# Mutating a minibinder against a phage adaptor protein

The target is a phage adaptor protein from the Rhizobium/Agrobacterium group.

Target sequence: MIATCAELIASVKDYSLRTDAPVEMLIQLAESEIAPMIKHYKALKTVDIPINANLTAPLPNDLHELRYVKVDNRNTKQVGVFGGVAPSSEVAFVVLDGLMHFSGYGELETAKVVYWSKIPALNASNPTNWLLTDYPSVYLYATLVQLYRWARDIDGEASASASLGQAMSALVIDDKRYNQSGTGYTFGGVDGW

Starting binder: DYYDYLSENYSPEERKRIVAEAAQKIKDFAAQGASEAEQFHLYQHLARGFSEDDVAALNRLLQ

Backbone model:
Amino acid sequence: MIATCAELIASVKDYSLRTDAPVEMLIQLAESEIAPMIKHYKALKTVDIPINANLTAPLPNDLHELRYVKVDNRNTKQVGVFGGVAPSSEVAFVVLDGLMHFSGYGELETAKVVYWSKIPALNASNPTNWLLTDYPSVYLYATLVQLYRWARDIDGEASASASLGQAMSALVIDDKRYNQSGTGYTFGGVDGW
Amino acid sequence: DYYDYLSENYSPEERKRIVAEAAQKIKDFAAQGASEAEQFHLYQHLARGFSEDDVAALNRLLQ
Repeated sequence: MIATCAELIASVKDYSLRTDAPVEMLIQLAESEIAPMIKHYKALKTVDIPINANLTAPLPNDLHELRYVKVDNRNTKQVGVFGGVAPSSEVAFVVLDGLMHFSGYGELETAKVVYWSKIPALNASNPTNWLLTDYPSVYLYATLVQLYRWARDIDGEASASASLGQAMSALVIDDKRYNQSGTGYTFGGVDGW
Repeated sequence: DYYDYLSENYSPEERKRIVAEAAQKIKDFAAQGASEAEQFHLYQHLARGFSEDDVAALNRLLQ
């Protein structure tokens, strides 16, 4: 079983039959490659952020992608600087330099932010995360893709890439089943109802 | 709640004038060195109550 960063490193060495690869660095490269592709219910977070007097609130530090924002139970519309207006019952916002800037009627006190979080990086200080725990084959094959690329092993890379695709498909199917069970959020859609 | 104030209270010709004035105010504000955040707040203030067509006209003038 691959339950920790140390076990992942050992499994990558065993699978590849190599002891000369910089596996810690290759894990970081694997994470960089797969992280943008993951929007999964286990990454979903909700936080309440106070809106400052200048009508701003900071984005969460671990933000990968916003799902939706509510302001004092009102719906919001994310817009550009000149990207249109929200209906009068809603709040418009734009994201500039890591801040949400709000505009709407009445006092704007709290932003409820629902988002997909970044997956914390694996290392000695952070030896596991939900992706490794629930989808160890994703981590294994993503790291092997980087290892075979580093070693310039075209056949190994192609094989690892195919296995990664299967592992990622299982992750997507699990998220779809969770959302269809009526206990989760829909993929990529606006939800809060 | 707020609704489409412009279409209920002004003729089409008056609405064109109001939209053109809003565009000019935003352009003048930008020329004075206003930040994107400041321009956003002015845009939202001036365009409140515009119909979708009036917002589209405003955006064309701001391009």

All structures and binding effects here are computed and would need experiments to confirm them.

## Step 1: Ile26Leu+Glu36Gln+Phe40Pro+Tyr43Met

Would you expect these mutations to loosen the binder's hold? Yes, the predicted hold is far looser than in the reference, the best design so far and here the starting binder. No reliable pose emerges. Binder Phe40, in helix 3, normally lies against target Val79, Val81, Phe93, Val94, His101 and Ser103. Proline removes that ring and tends to break helices, making it the likeliest of four suspects.

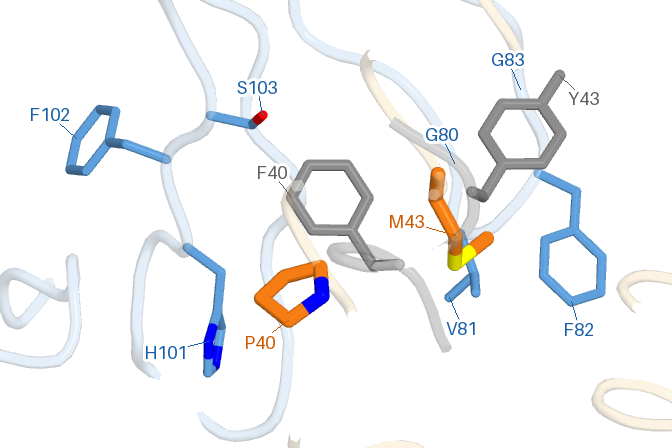
Phe40Pro and Tyr43Met laid onto the earlier pose near target Val81, Phe82 and His101, with old side chains gray, new ones orange and target residues blue. Each close-up shows one of several predicted models, with close polar atoms joined by dashes; a bond that most other predictions lack is treated as absent in the text.

## Step 2: Asp1Arg+Glu36Ala+Ala37Lys+Leu62Val

Is this variant worth synthesizing for tighter binding? No, it is predicted to bind much worse, and its placement is uncertain. In the reference, binder Glu36 rests on target Val81 and Leu96, and binder Leu62 in helix 4 on target Phe82. Shortening both may leave gaps, while lysine at 37 may crowd target His101.

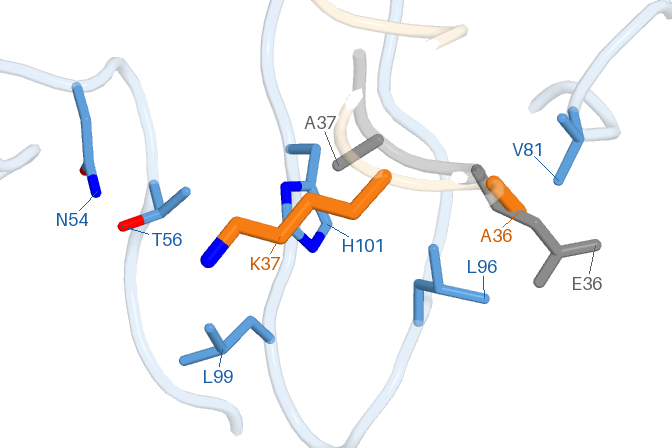
Ala37Lys and Glu36Ala with target Val81, Leu96 and His101.

## Step 3: Glu36Lys+Ala37Glu+Phe40Tyr+Ala47Ile

Is this variant predicted to bind more strongly? No, it appears far weaker and finds no dependable pose. The helix 3 mutations reverse a charge beside target Val81 and Leu96, add one beside target His101, and put a hydroxyl into a largely nonpolar patch. Their effects cannot be separated.

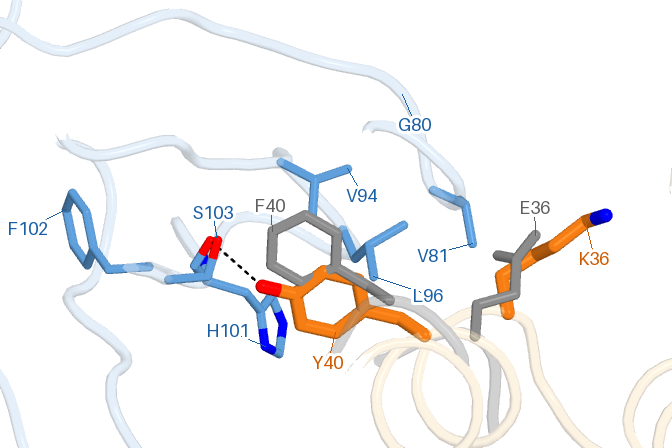
Phe40Tyr and Glu36Lys with target Val81, Val94, Leu96 and His101.

## Step 4: His41Tyr+Leu58Phe

Should this pair loosen the hold? No, the modelled hold tightens, and the variant becomes the reference. Binder Tyr41 keeps histidine's contact with target Leu55 and adds hydrogen bonds to the backbone of target Asn54 and Leu55. These may outweigh the loss of binder Tyr43's bond to target Phe82 and binder Ala37's packing on target His101. Binder position 58 makes no lasting contact before or after, though an indirect contribution is possible.

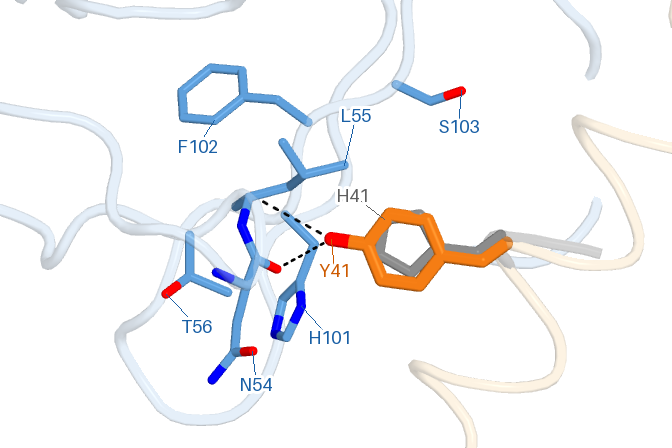
His41Tyr with target Asn54, Leu55 and His101.

## Step 5: Ile26Tyr+Ala37Gly+Gln39Thr+Gln44Lys

Would this variant be worth making? No, its computed binding is much worse, with no trustworthy pose. Binder Ile26 in helix 2 and Gln39 both normally touch target Phe82, and binder Gln44 hydrogen-bonds to the backbone of target Gly84. The mutations may disturb this grip on the target loop, and glycine could also weaken helix 3.

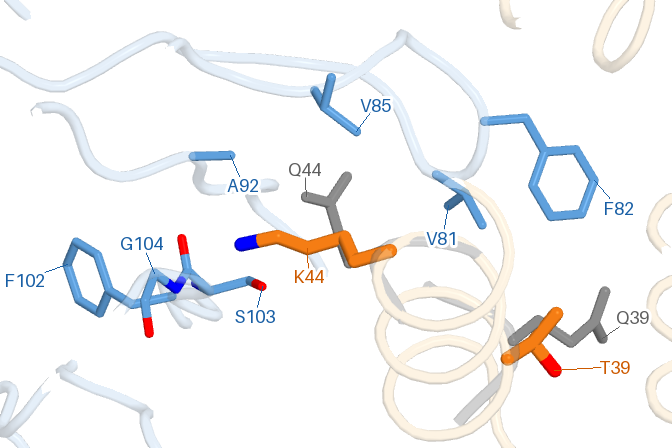
Gln44Lys and Gln39Thr laid onto the earlier pose near target Phe82, Val85 and Ser103.

## Step 6: Arg48Leu+Leu62Trp

Is stronger binding predicted for this pair? No, it appears far weaker, and no convincing complex forms. In the reference, the binder's loop residue Arg48 lies against target Tyr105. Leucine lacks the reach and charge that suit an aromatic partner, while tryptophan may be too bulky beside target Phe82.

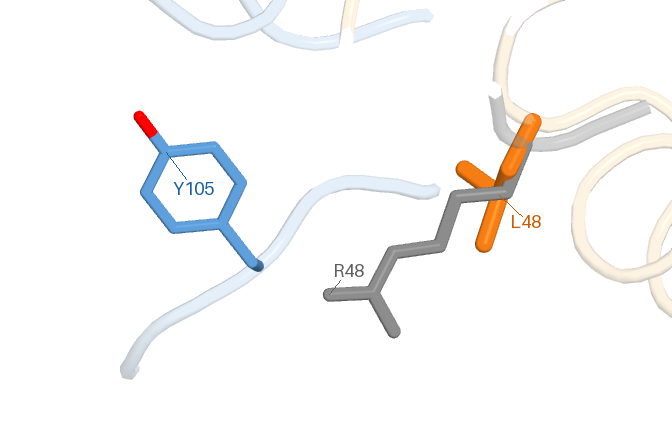
Arg48Leu with target Tyr105.

## Step 7: Phe40Trp+Tyr43Val

Would you expect a looser hold here? Yes, the predicted hold is much looser. Binder Trp40 keeps phenylalanine's partners, reaches target Ala92 and Phe102, and hydrogen-bonds to the backbone of target Gly80. But binder Val43 only grazes the loop where tyrosine lay against target Phe82 and Gly84, and both binder positions 43 and 44 lose their bonds to that glycine. Extra contact at 40 apparently cannot make up for a weakened grip on the loop.

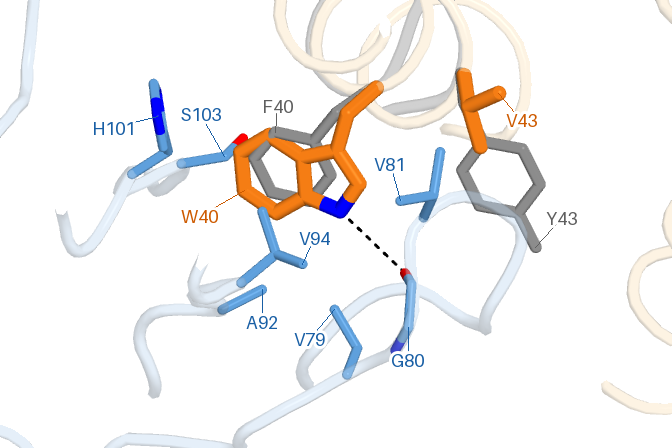
Phe40Trp and Tyr43Val with target Gly80, Val81, Ala92 and Val94.

## Step 8: Tyr43Ser+Arg48Tyr

Does this pair merit synthesis? No, it is expected to bind far worse and has no settled pose. Serine keeps a hydroxyl but gives up the ring covering target Phe82 and Gly84, which suggests the ring matters. Replacing arginine beside target Tyr105 may also contribute.

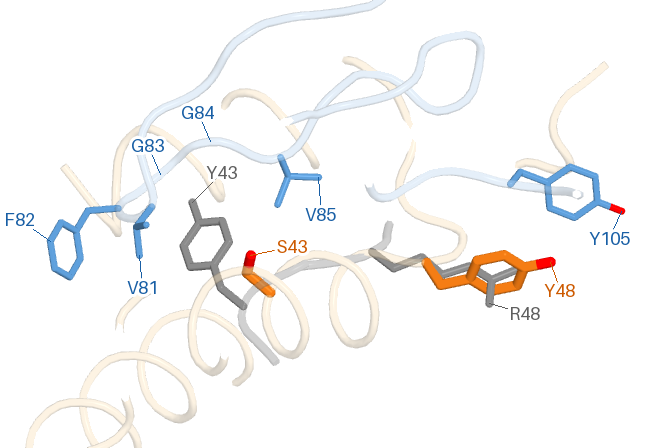
Tyr43Ser and Arg48Tyr with target Phe82, Gly84 and Tyr105.

## Step 9: Glu36Ala+Phe40Leu+Arg48Val+Leu62Ala

Is this variant predicted to bind more strongly? No, it looks much weaker, and its position is unresolved. Each mutation shrinks a side chain that touches the target, probably thinning the packing from target Val81 and Phe82 across to Tyr105.

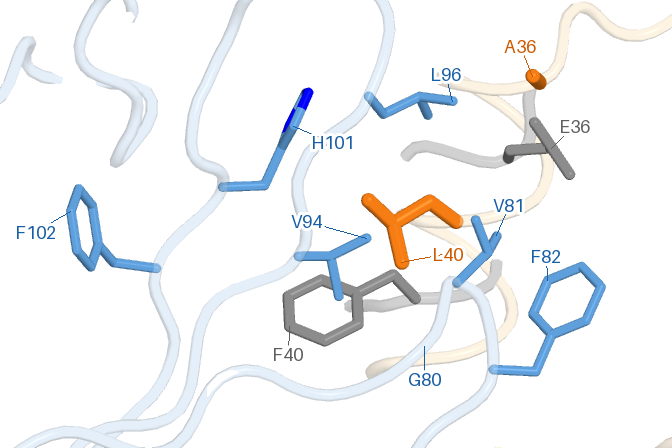
Phe40Leu and Glu36Ala with target Val81, Val94 and Leu96.

## Step 10: Phe40Arg+Arg48Tyr

Should these mutations loosen the hold? Yes, the computed hold is far looser, with no credible pose. Arginine at 40 would bury a charge among target Val79, Val81 and Val94, which is usually costly. Arg48Tyr again prevents a clean attribution.

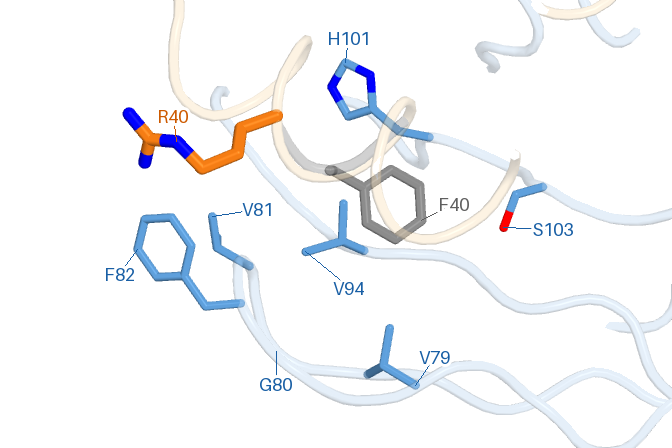
Phe40Arg with target Val79, Val81 and Val94.

## Step 11: Tyr43Phe

Is Tyr43Phe worth synthesizing? Likely yes: it is predicted to bind better and becomes the reference. Removing the hydroxyl costs the hydrogen bond to target Gly84, but the ring still lies against target Phe82 and Gly84. Meanwhile, binder Phe58 meets target Phe82, binder Gln44 meets target Val85, and binder Tyr41 bonds to the backbone of target Phe102. The plainer ring seems to let its neighbors settle closer.

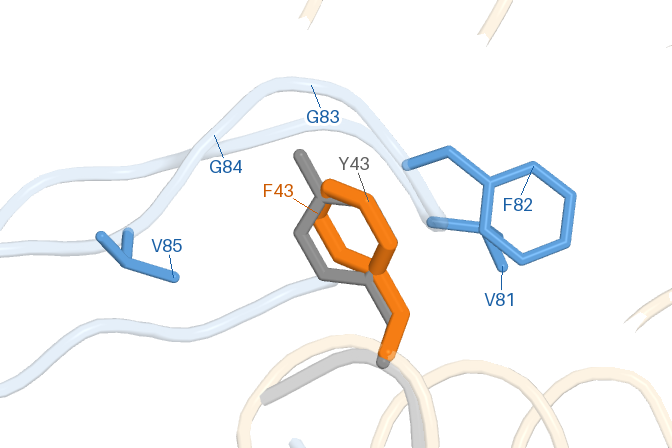
Tyr43Phe with target Phe82, Gly83 and Gly84.

## Step 12: Ala37Leu

Is Ala37Leu predicted to bind more strongly? No, it appears far weaker. Leucine presses against target Leu96 and His101, which alanine only brushes, and binder Tyr3 picks up target Pro87. However, binder Phe40 loses target Phe93 and His101, and binder Glu36 loses target Leu96. The larger side chain probably props helix 3 away from the surface.

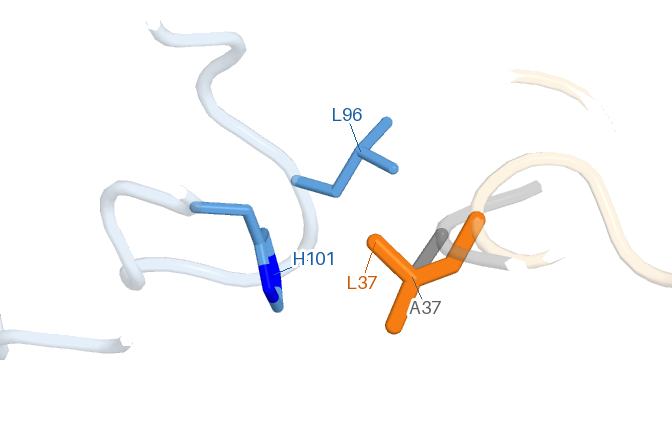
Ala37Leu with target Leu96 and His101.

## Step 13: Glu36Ile+Ala37Ile+Arg48Gln+Phe58Ile

Would you expect this set to loosen the hold? Yes, the modelled hold is much looser. Binder Ile37 meets target Leu96 and His101 while binder Phe40 again loses target Phe93, echoing the previous step. Binder positions 36, 48 and 58 also let go of target Leu96, Tyr105 and Phe82, respectively. A new contact from binder Asn59 to target Phe82 apparently cannot compensate.

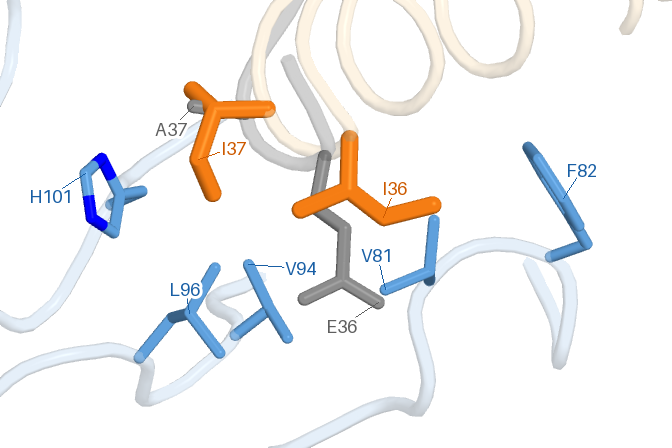
Glu36Ile and Ala37Ile with target Val81, Leu96 and His101.

## Step 14: Glu36Gln+Phe40Met+Ala47Lys+Arg48Ala

Is this variant worth making? No, predicted binding is far worse, and no pose is reliable. Flexible methionine may fill the patch around target Val81 and Val94 less well than a flat ring. Alanine at 48 also removes the side chain that packs against and hydrogen-bonds to target Tyr105.

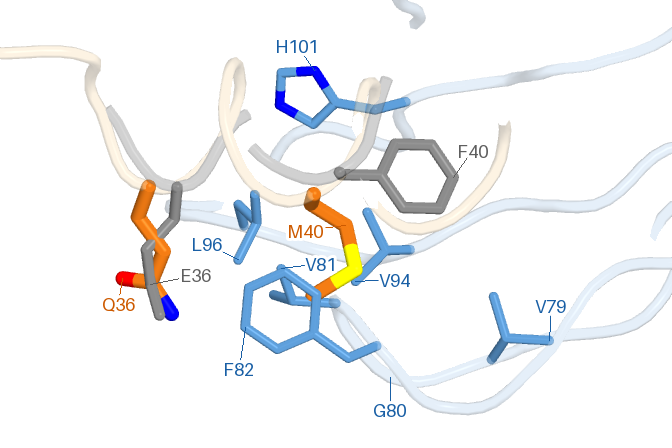
Phe40Met and Glu36Gln laid onto the earlier pose near target Val81, Val94 and Leu96.

## Step 15: Glu36Asn+Tyr41Phe+Phe43Tyr+Leu62Val

Is stronger binding predicted here? No, it appears much weaker, with an uncertain placement. Phenylalanine at 41 lacks the hydroxyl that could bond to the backbone of target Leu55 and Phe102, and tyrosine at 43 undoes a favorable mutation. Earlier references lack those features too, so the shorter side chains at 36 and 62 may share the blame.

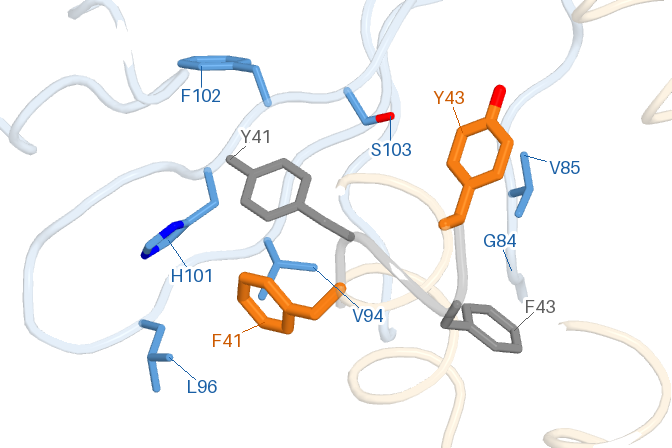
Tyr41Phe and Phe43Tyr with target Gly84, His101 and Phe102.

## Step 16: Asp1Ser+Arg17Lys+Tyr41His+Val55Ile

Should these mutations loosen the hold? No, the predicted hold tightens, making this the new reference. The contacts do not explain why. Binder His41 still touches target Leu55 but gives up tyrosine's backbone bonds, binder Ile55 in helix 4 keeps target Gly84 but loses Gly83, and binder positions 1 and 17 make no steady contact. No single mutation can take credit, but Tyr41 is evidently dispensable.

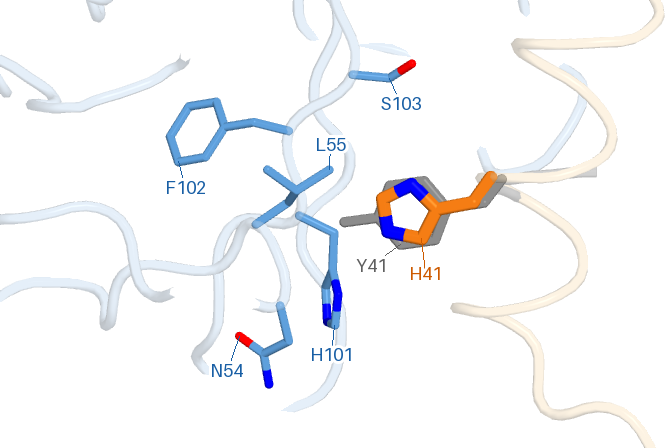
Tyr41His with target Asn54, Leu55 and Phe102.

## Step 17: Phe40Tyr+His41Arg

Is this pair worth synthesizing? No, it is predicted to bind worse, so the reference stands. Binder Arg41 gains hydrogen bonds to the backbone of target Asn54, Leu55 and Phe102. Yet binder Tyr40 loses target Phe93, binder Glu36 loses target Val81, and binder Ala37 loses target His101. The new bonds seem not to repay the poorer packing.

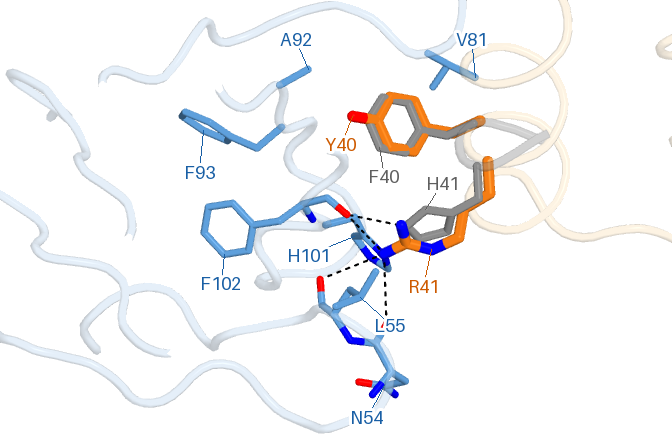
Phe40Tyr and His41Arg with target Asn54, Leu55, Val81 and Phe93.

## What the target asks of a binder

The best design comes from step 16 and carries Asp1Ser+Arg17Lys+Tyr43Phe+Val55Ile+Leu58Phe. It is predicted to bind far better than the starting binder, with a confidently modelled interface.

Final binder: SYYDYLSENYSPEERKKIVAEAAQKIKDFAAQGASEAEQFHLFQHLARGFSEDDIAAFNRLLQ

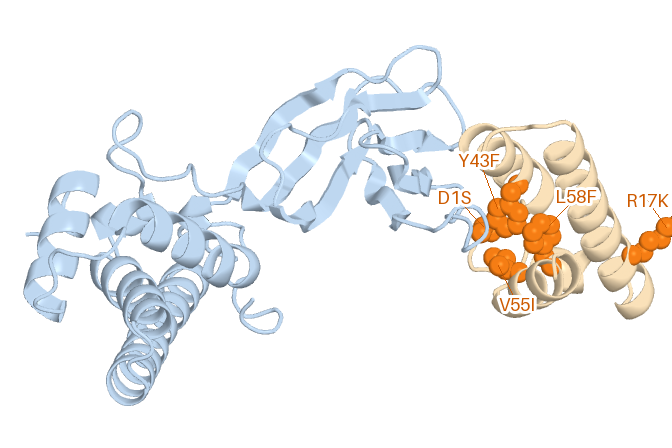
The final complex, with the target pale blue, the binder pale orange and side chains that differ from the start as orange spheres.

The predictions favor a close-fitting helix 3, with binder Phe40 on the patch around target Val79, Val81, Phe93 and Val94. Every replacement there fares worse, though always alongside other mutations. They also favor enclosing target Phe82 with binder Ile26, Gln39, Phe43, Phe58 and Leu62. The single mutations give the clearest lessons: phenylalanine outperforms tyrosine at 43, and alanine outperforms leucine at 37.

Around this core, the favored design keeps binder Glu36 against target Val81 and Leu96, Gln44 bonded to the backbone of target Gly84, and Arg48 against target Tyr105. Either histidine or tyrosine can serve at 41, beside target Leu55. The predictions argue against bulk at 37, charge or proline at 40, small side chains at 43, and trading central packing for extra hydrogen bonds.